# Designing a minibinder against ribosomal RNA small subunit methyltransferase G

The target is ribosomal RNA small subunit methyltransferase G from Micromonosporaceae.

Target sequence: MTHDDTAAGAAAGPGGTPPGPPPFRPDSPVPADDASTVVDGRAPSPADAVLPPELAGAARTLFGDRLDLAAAYAELLATDGVVRGLIGPREAPRIWDRHLLNCAAVAERIPEGATVLDVGSGAGLPGLVLAIARPDLTVTLIEPLARRTSFLIEAVQQLGLAKMVRVFRGRADEAATGSSGVAPLSGDVVTARAVAPLDRLSAWCLPLAVSGGRLIALKGASAADEIAEHAETVARLGGGEPQVHRCGEGVIDPPTIVVEIVRERMVGPARPKAPKRSRGGRSRRR

Starting binder sequence: SEKEAEEARFQQQIEELLKRIIKENEASDSPAKRERAKGQREYLDEKEAEYKKTGKPVSFSVIN

Folding the sequences together gives this model.
Amino acid sequence: MTHDDTAAGAAAGPGGTPPGPPPFRPDSPVPADDASTVVDGRAPSPADAVLPPELAGAARTLFGDRLDLAAAYAELLATDGVVRGLIGPREAPRIWDRHLLNCAAVAERIPEGATVLDVGSGAGLPGLVLAIARPDLTVTLIEPLARRTSFLIEAVQQLGLAKMVRVFRGRADEAATGSSGVAPLSGDVVTARAVAPLDRLSAWCLPLAVSGGRLIALKGASAADEIAEHAETVARLGGGEPQVHRCGEGVIDPPTIVVEIVRERMVGPARPKAPKRSRGGRSRRR
Amino acid sequence: SEKEAEEARFQQQIEELLKRIIKENEASDSPAKRERAKGQREYLDEKEAEYKKTGKPVSFSVIN
Repeated sequence: MTHDDTAAGAAAGPGGTPPGPPPFRPDSPVPADDASTVVDGRAPSPADAVLPPELAGAARTLFGDRLDLAAAYAELLATDGVVRGLIGPREAPRIWDRHLLNCAAVAERIPEGATVLDVGSGAGLPGLVLAIARPDLTVTLIEPLARRTSFLIEAVQQLGLAKMVRVFRGRADEAATGSSGVAPLSGDVVTARAVAPLDRLSAWCLPLAVSGGRLIALKGASAADEIAEHAETVARLGGGEPQVHRCGEGVIDPPTIVVEIVRERMVGPARPKAPKRSRGGRSRRR
Repeated sequence: SEKEAEEARFQQQIEELLKRIIKENEASDSPAKRERAKGQREYLDEKEAEYKKTGKPVSFSVIN
């Protein structure tokens, strides 16, 4: 496994207005002897959104005529993403190579016209990148944290993607089972870029895939080891033999490593919680 | 229903956000942002027409 480059949050939408009344309340006091000279935090820098010249060839290849929209998303990540704490200060200079190009390379694995569910989308990685690169897709971003979903909603509206991208406010298991007024979700492809082990990703994601659909998990160098360790669990969850693919080969270096698992059997989520029946059951005759 | 009223208020907040974004993009010096505003206004018009036809609250690309 490479270093945890997916742990950083992702960006927030700009809205185009000055920062409103952000109700940020720091929980840790600043020591008095430091407070007067140093303000912790990095100011947003639009320069972090600038496409490095050495990456221009890859960006044109992966985004094509959608490159201007990718640049608009990079700007949202570098500004609102940093302000809202979804992009760490160390990740902001890496928006193009660590986030946009890395995620866009995965598009080569996605069937034409697919319905994509992006689990743990965060600031929209990889889901929003895929939607930008592939306007033929229908994408749902699955994210439980309200701060992150606020950014996703704003980004979708700012980027003009609202016809093809939706935000599901909730966990993957809630999306798979549905709730009052919300039908269960399913997709041709389920994507995830998370640090979770493959057995957990498979448990969350395979129930969201249609029969014959697939999980595409963005992984690092540990992909083969994770497959070896978790193959039996994946099979019990209804997954087929996991496959490793190197995406963007010859275009980006290093290529993006994905683990692809086809849902070969319809094994559902765990049964619903037991009903609360203790009062009612007592009043019945035996 | 209280959940339906809360959802309606949330969707209204998203609609107000979209209207603000459209106005900003229409006023932008960027030709790309002005072109984006055209698509965003078409989307808003489609949602308003959906509401007029069905009488049901519309969803602005958010579920649950």

Every structure and outcome here is a computed prediction, not a laboratory measurement.

## Histidine in place of Lys3, alanine in place of Glu24

The binder's Lys3 and Glu24 lie in its first helix, and neither has a steady contact with the target. The predicted effect of replacing them is strongly negative: the candidate has no reliable bound pose. The contacts do not explain this, though these charged residues may support the binder's own fold.

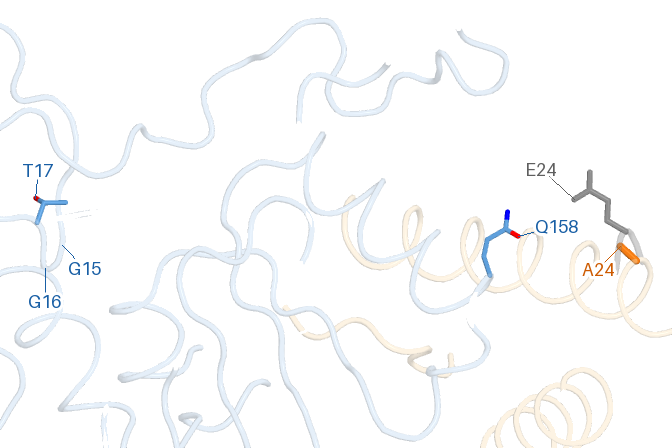
Alanine (orange) in place of Glu24 (gray), with the target's Gly15, Gly16, Thr17 and Gln158 in blue. These views use one predicted model apiece and draw its polar contacts as dashes; only those that persist from model to model count as bonds in the text.

## Aspartate in place of Glu7, alanine in place of Leu17

In the same helix, Glu7 forms a salt bridge with the target's Arg169, and Leu17 lies against its Glu154. This candidate is expected to be a much weaker binder, and no convincing complex emerges. Both side chains are shortened, so lost reach to the arginine, lost packing, or both could be responsible.

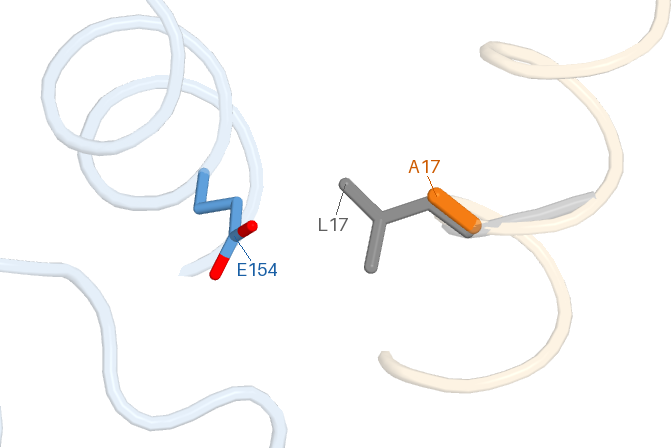
Alanine in place of Leu17, overlaid on the earlier pose beside the target's Glu154.

## Methionine in place of Arg36, tryptophan in place of Tyr43

On the binder's second helix, Arg36 touches the target's Leu159, while Tyr43 rests on its Ala162 and Lys163. The pair is predicted to be very harmful, leaving the binder's position uncertain. The larger indole may fit poorly, or methionine may lack a useful polar group.

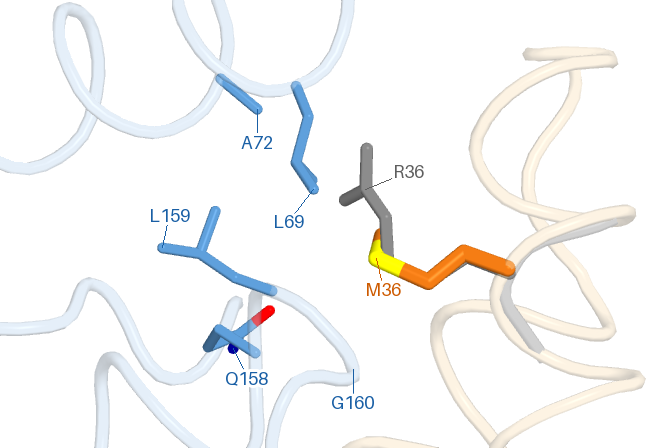
Methionine in place of Arg36, overlaid on the earlier pose near the target's Leu69, Leu159 and Gly160.

## Threonine in place of Phe10, valine in place of Ile21

In the first helix, Phe10 packs against the target's Ile153 and Arg169, and Ile21 against its Gln157 and Gln158. Predicted binding is stronger, and this becomes the best design so far, carrying both substitutions forward.

Thr10 only grazes Arg169, and Val21 keeps the contact with Gln158. Less packing is no obvious reason for a gain. Perhaps a smaller side chain lets the helix settle better, but neither substitution can be credited alone.

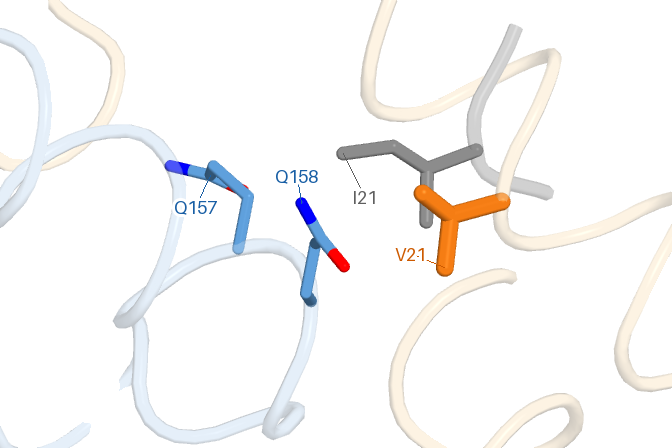
Valine in place of Ile21, with the target's Gln157 and Gln158.

## Valine in place of Tyr43, leucine in place of Val62

Tyr43 covers the target's Ala162 and Lys163, and Val62, in the binder's C-terminal tail, contacts the target's Ile153 and Arg169. Predicted binding is far weaker, with no dependable pose. Valine offers much less surface than an aromatic ring, and leucine lacks the beta branching that suits an extended backbone. Either could matter.

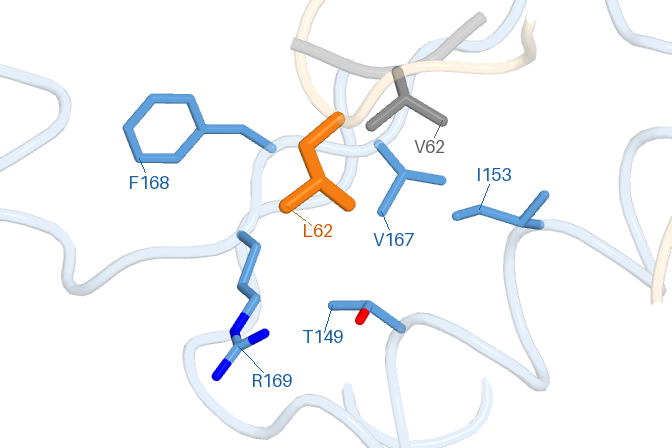
Leucine in place of Val62, near the target's Ile153, Val167, Phe168 and Arg169.

## Methionine in place of Ile63

The binder's Ile63 pairs its backbone with Val167 and Arg169 of a target strand, and its side chain meets Phe168 and Leu185. This single substitution is predicted to be very harmful, and the binder no longer docks convincingly.

Methionine is still hydrophobic and has the same backbone groups, so shape probably matters. Branched isoleucine favors a strand conformation and may hold the tail in register better than a flexible chain does.

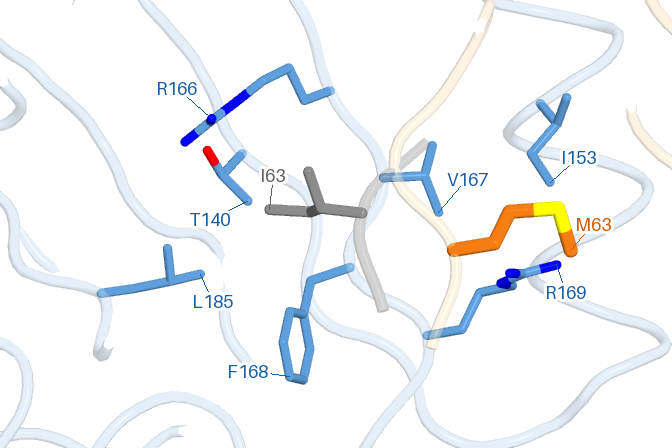
Methionine in place of Ile63, overlaid on the earlier pose near the target's Val167, Phe168, Arg169 and Leu185.

## Aspartate in place of Gly39, tyrosine in place of Gln40

In the second helix, Gly39 just brushes the target's Lys163. Gln40 hydrogen-bonds to the backbone of the target's Gln157 and Gln158 and lies against Gly160. The predicted effect is strongly negative, with no trustworthy pose. Both substitutions add bulk close to the target, so crowding is plausible, as is the loss of the glutamine's amide.

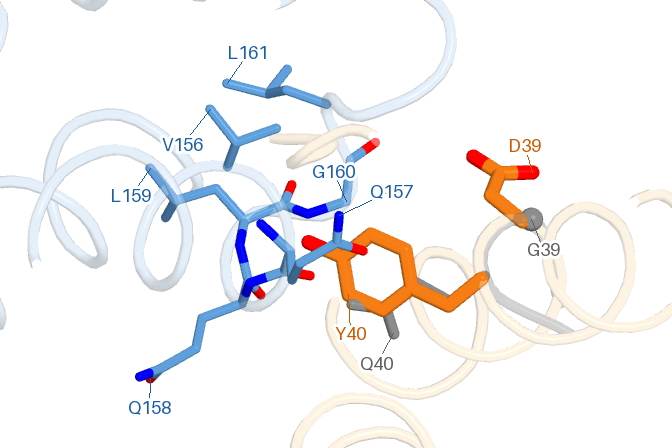
Tyrosine in place of Gln40 and aspartate in place of Gly39, overlaid on the earlier pose beside the target's Val156 to Leu161.

## Asparagine in place of Arg36 and of Ser61

Arg36 leans on the target's Leu159 and Gly160. In the tail, Ser61 hydrogen-bonds to the target's Gln157, touches Ala162 and pairs backbones with Val167. The candidate is expected to be a much stronger binder and is now the best design so far, with both asparagines retained.

Asn36 hydrogen-bonds to the target's Arg66 and the backbone of Leu159, still touching Gly160. Asn61 keeps the serine's contacts, adds packing on Val156, and bonds to the backbone of Ala162 and Val165. Elsewhere, the binder's Ser30 bonds to the target's Asp68 and its Ala32 meets Arg66 and Leu69, although Gln40 loses its bonds to the target backbone.

Short amides that both donate and accept hydrogen bonds seem well suited to this exposed backbone. Removing the arginine may also ease repulsion from the target's Arg66. How the gain divides between the positions is unknown.

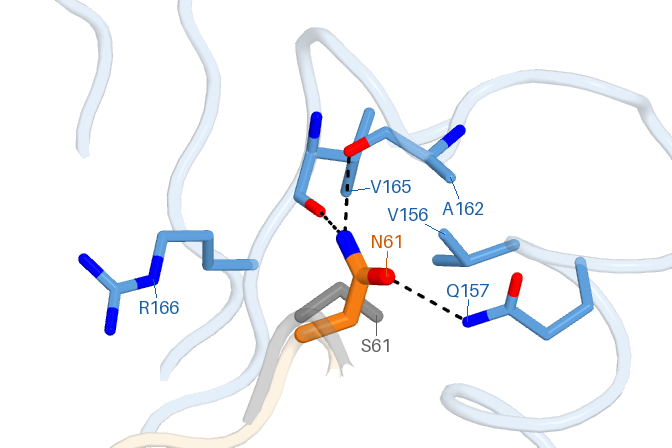
Asparagine in place of Ser61, among the target's Val156, Gln157, Ala162, Val165 and Arg166.

## Arginine in place of Gln13, arginine in place of Glu42

Gln13, in the first helix, has no steady target contact, while Glu42, in the second, skims the target's Lys163. Together the arginines are predicted to be very harmful.

Arg13 gains a salt bridge to the target's Glu154, and Gln40 bonds to the Gln157 backbone again. However, Arg42 finds no partner, and the binder's Ala32 and Lys33 lose their packing in the target's Arg66 and Leu69 patch. Reversing a charge near Lys163 may outweigh the new salt bridge.

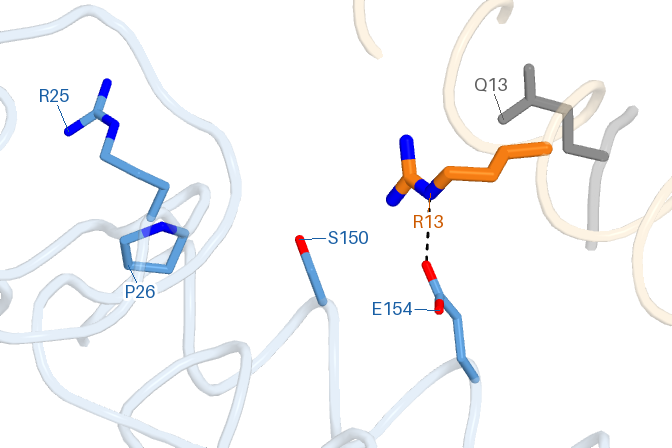
Arginine in place of Gln13, with the target's Arg25, Pro26, Ser150 and Glu154.

## Glycine in place of Glu6 and of Ser30

Glu6, in the first helix, makes no lasting target contact. Ser30, in the loop between the helices, hydrogen-bonds to the target's Asp68. Predicted binding is much weaker.

Gly6 stays clear of the target, and Gly30 scarcely reaches Asp68. Gln40 regains its bond to Gln157, but the binder's Glu7, Ile14 and Asn36 lose contact with Arg169, Ile153 and Arg66, respectively. Such scattered losses suggest that glycine loosens the scaffold, besides removing a useful hydroxyl.

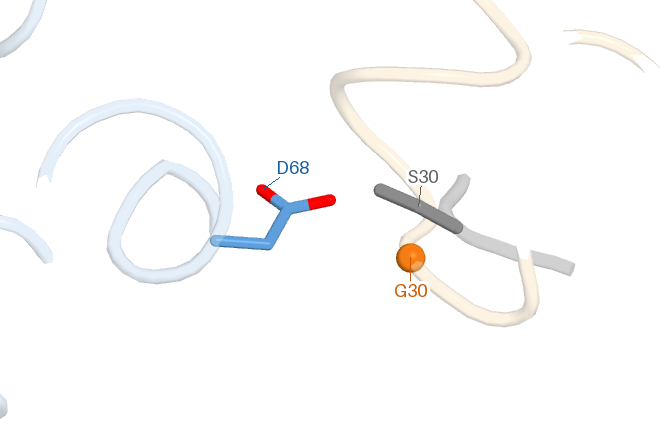
Glycine in place of Ser30, beside the target's Asp68.

## Asparagine in place of Gln40, glutamate in place of Asn64

Gln40 now only rests on the target's Gly160. The binder's terminal Asn64 packs against the target's Phe168 and Val182 and hydrogen-bonds with Arg169 through both side chain and backbone. The candidate is expected to be a weaker binder.

Asn40 bonds to the backbone of Gln157 and Ala162, but Glu64 merely lies against Arg169, forming no salt bridge. The pose shifts: the binder's Ile14 and Leu18 make backbone hydrogen bonds to Gln157, while Glu7 loses Arg169 and Ser30 loses Asp68. The new bonds apparently do not repay the lost anchors.

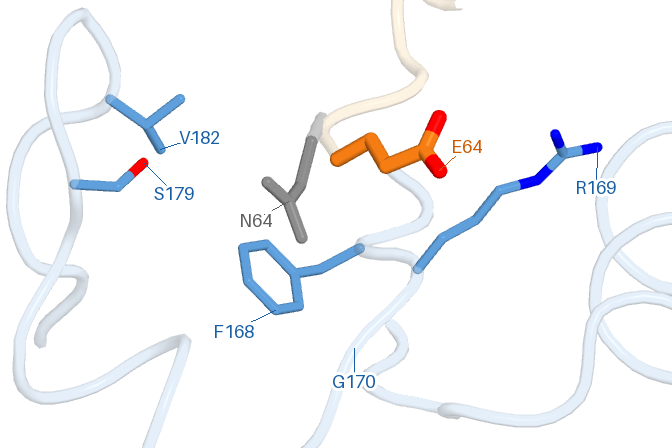
Glutamate in place of Asn64, near the target's Phe168, Arg169, Ser179 and Val182.

## Leucine in place of Glu46

Glu46, on the second helix, forms a salt bridge with the target's Lys163. The predicted effect of replacing it is large and negative.

Leu46 makes no steady target contact, and Asn61 slips off the target's Val156, although the binder's Leu18 and Gln40 pick up contacts with Gln157. With only one substitution made, the lost charge pairing is the likeliest cause.

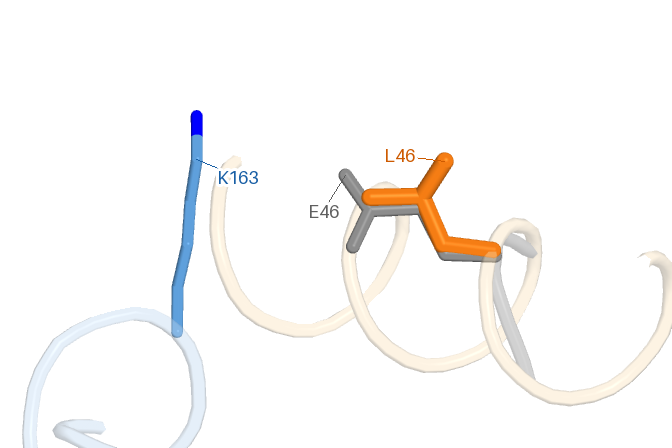
Leucine in place of Glu46, with the target's Lys163.

## Phenylalanine in place of Thr10

Thr10 has no steady target contact at this stage. Restoring the starting residue is predicted to be helpful, and the candidate becomes the best design so far.

Phe10 packs against the target's Ser150 and Ile153, and the binder's Ile14 gains contact with Glu154. The ring probably covers helix surface that threonine cannot reach. This hints that valine at 21 drove the earlier gain, though the rest of the binder has changed since.

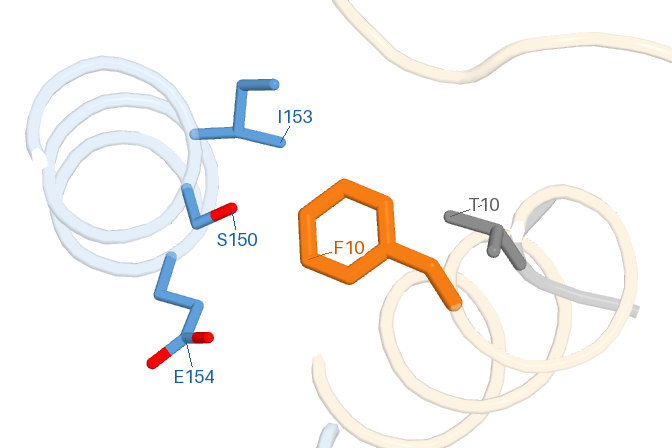
Phenylalanine in place of Thr10, with the target's Ser150, Ile153 and Glu154.

## Methionine in place of Gln13

Gln13 still lacks a steady partner on the target. Methionine is predicted to be harmless, with binding about unchanged, so the glutamine stays. Met13 does touch the target's Glu154, but a nonpolar contact with an acidic residue at the rim probably adds little.

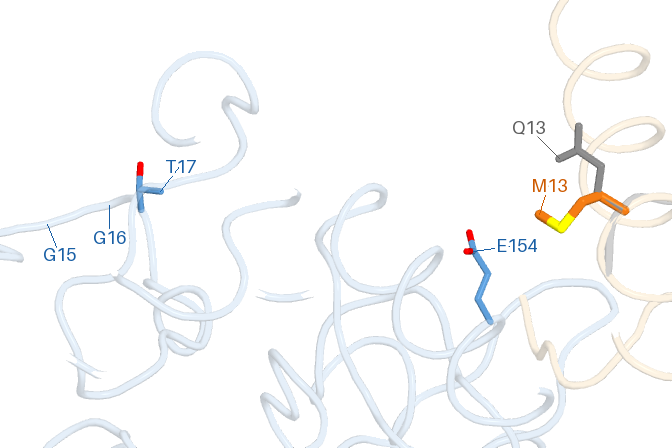
Methionine in place of Gln13, with the target's Gly15, Gly16, Thr17 and Glu154.

## Arginine in place of Tyr43, threonine in place of Ile63

Tyr43 lies on the target's Ala162 and Lys163, while Ile63 packs against its Arg166 and Phe168 and pairs with the strand backbone. This candidate is expected to be a far weaker binder, and no credible pose remains.

Arginine would bring positive charge toward Lys163. Threonine keeps the beta branch but gives up nonpolar surface, which may matter as much as shape. Their effects cannot be separated.

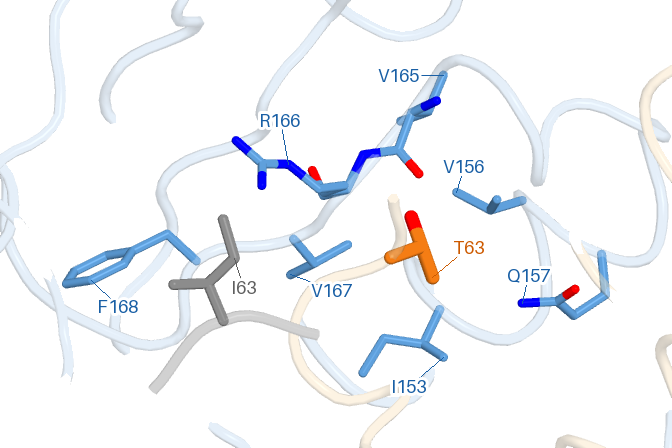
Threonine in place of Ile63, overlaid on the earlier pose near the target's Arg166, Val167 and Phe168.

## The resulting design

The best design overall has valine in place of Ile21 and asparagine in place of both Arg36 and Ser61, with Phe10 restored. Its interface is modelled with confidence, and its predicted binding is much stronger than the starting binder's.

Final sequence: SEKEAEEARFQQQIEELLKRVIKENEASDSPAKRENAKGQREYLDEKEAEYKKTGKPVSFNVIN

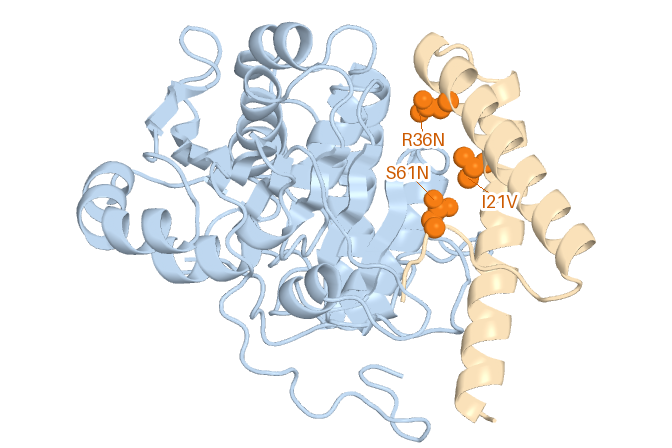
The final complex, with the target pale blue, the binder pale orange and the side chains that differ from the start as orange spheres.

## What this target wants from a binder

The predictions favor a tail that pairs with the target's strand at Val167 and Arg169. Binder position 63 appears to need a branched, hydrophobic side chain, here isoleucine, flanked by Val62 and Asn64. They also favor short amides at binder positions 36 and 61, tested only together, which bond to the target's exposed backbone at Leu159, Ala162 and Val165.

Along the target helix from Ser150 to Gln158, the favored binder face is nonpolar: an aromatic ring at 10, followed by Ile14, Leu17 and a compact Val21. Around the edge, the binder's acidic Glu46 meets the target's Lys163, Glu7 meets Arg169, and the Ser30 hydroxyl meets Asp68. Of these, only Glu46 was tested alone. Tyr43 also looks worth keeping, though every unfavorable replacement came with another substitution.

The predictions argue against methionine at 63 and losing the acid at 46. Less directly, they argue against positive charge near the target's Lys163, bulk at binder positions 39 and 40, and new glycines in the scaffold. An extra contact at the rim, as at position 13, is not enough by itself to strengthen predicted binding.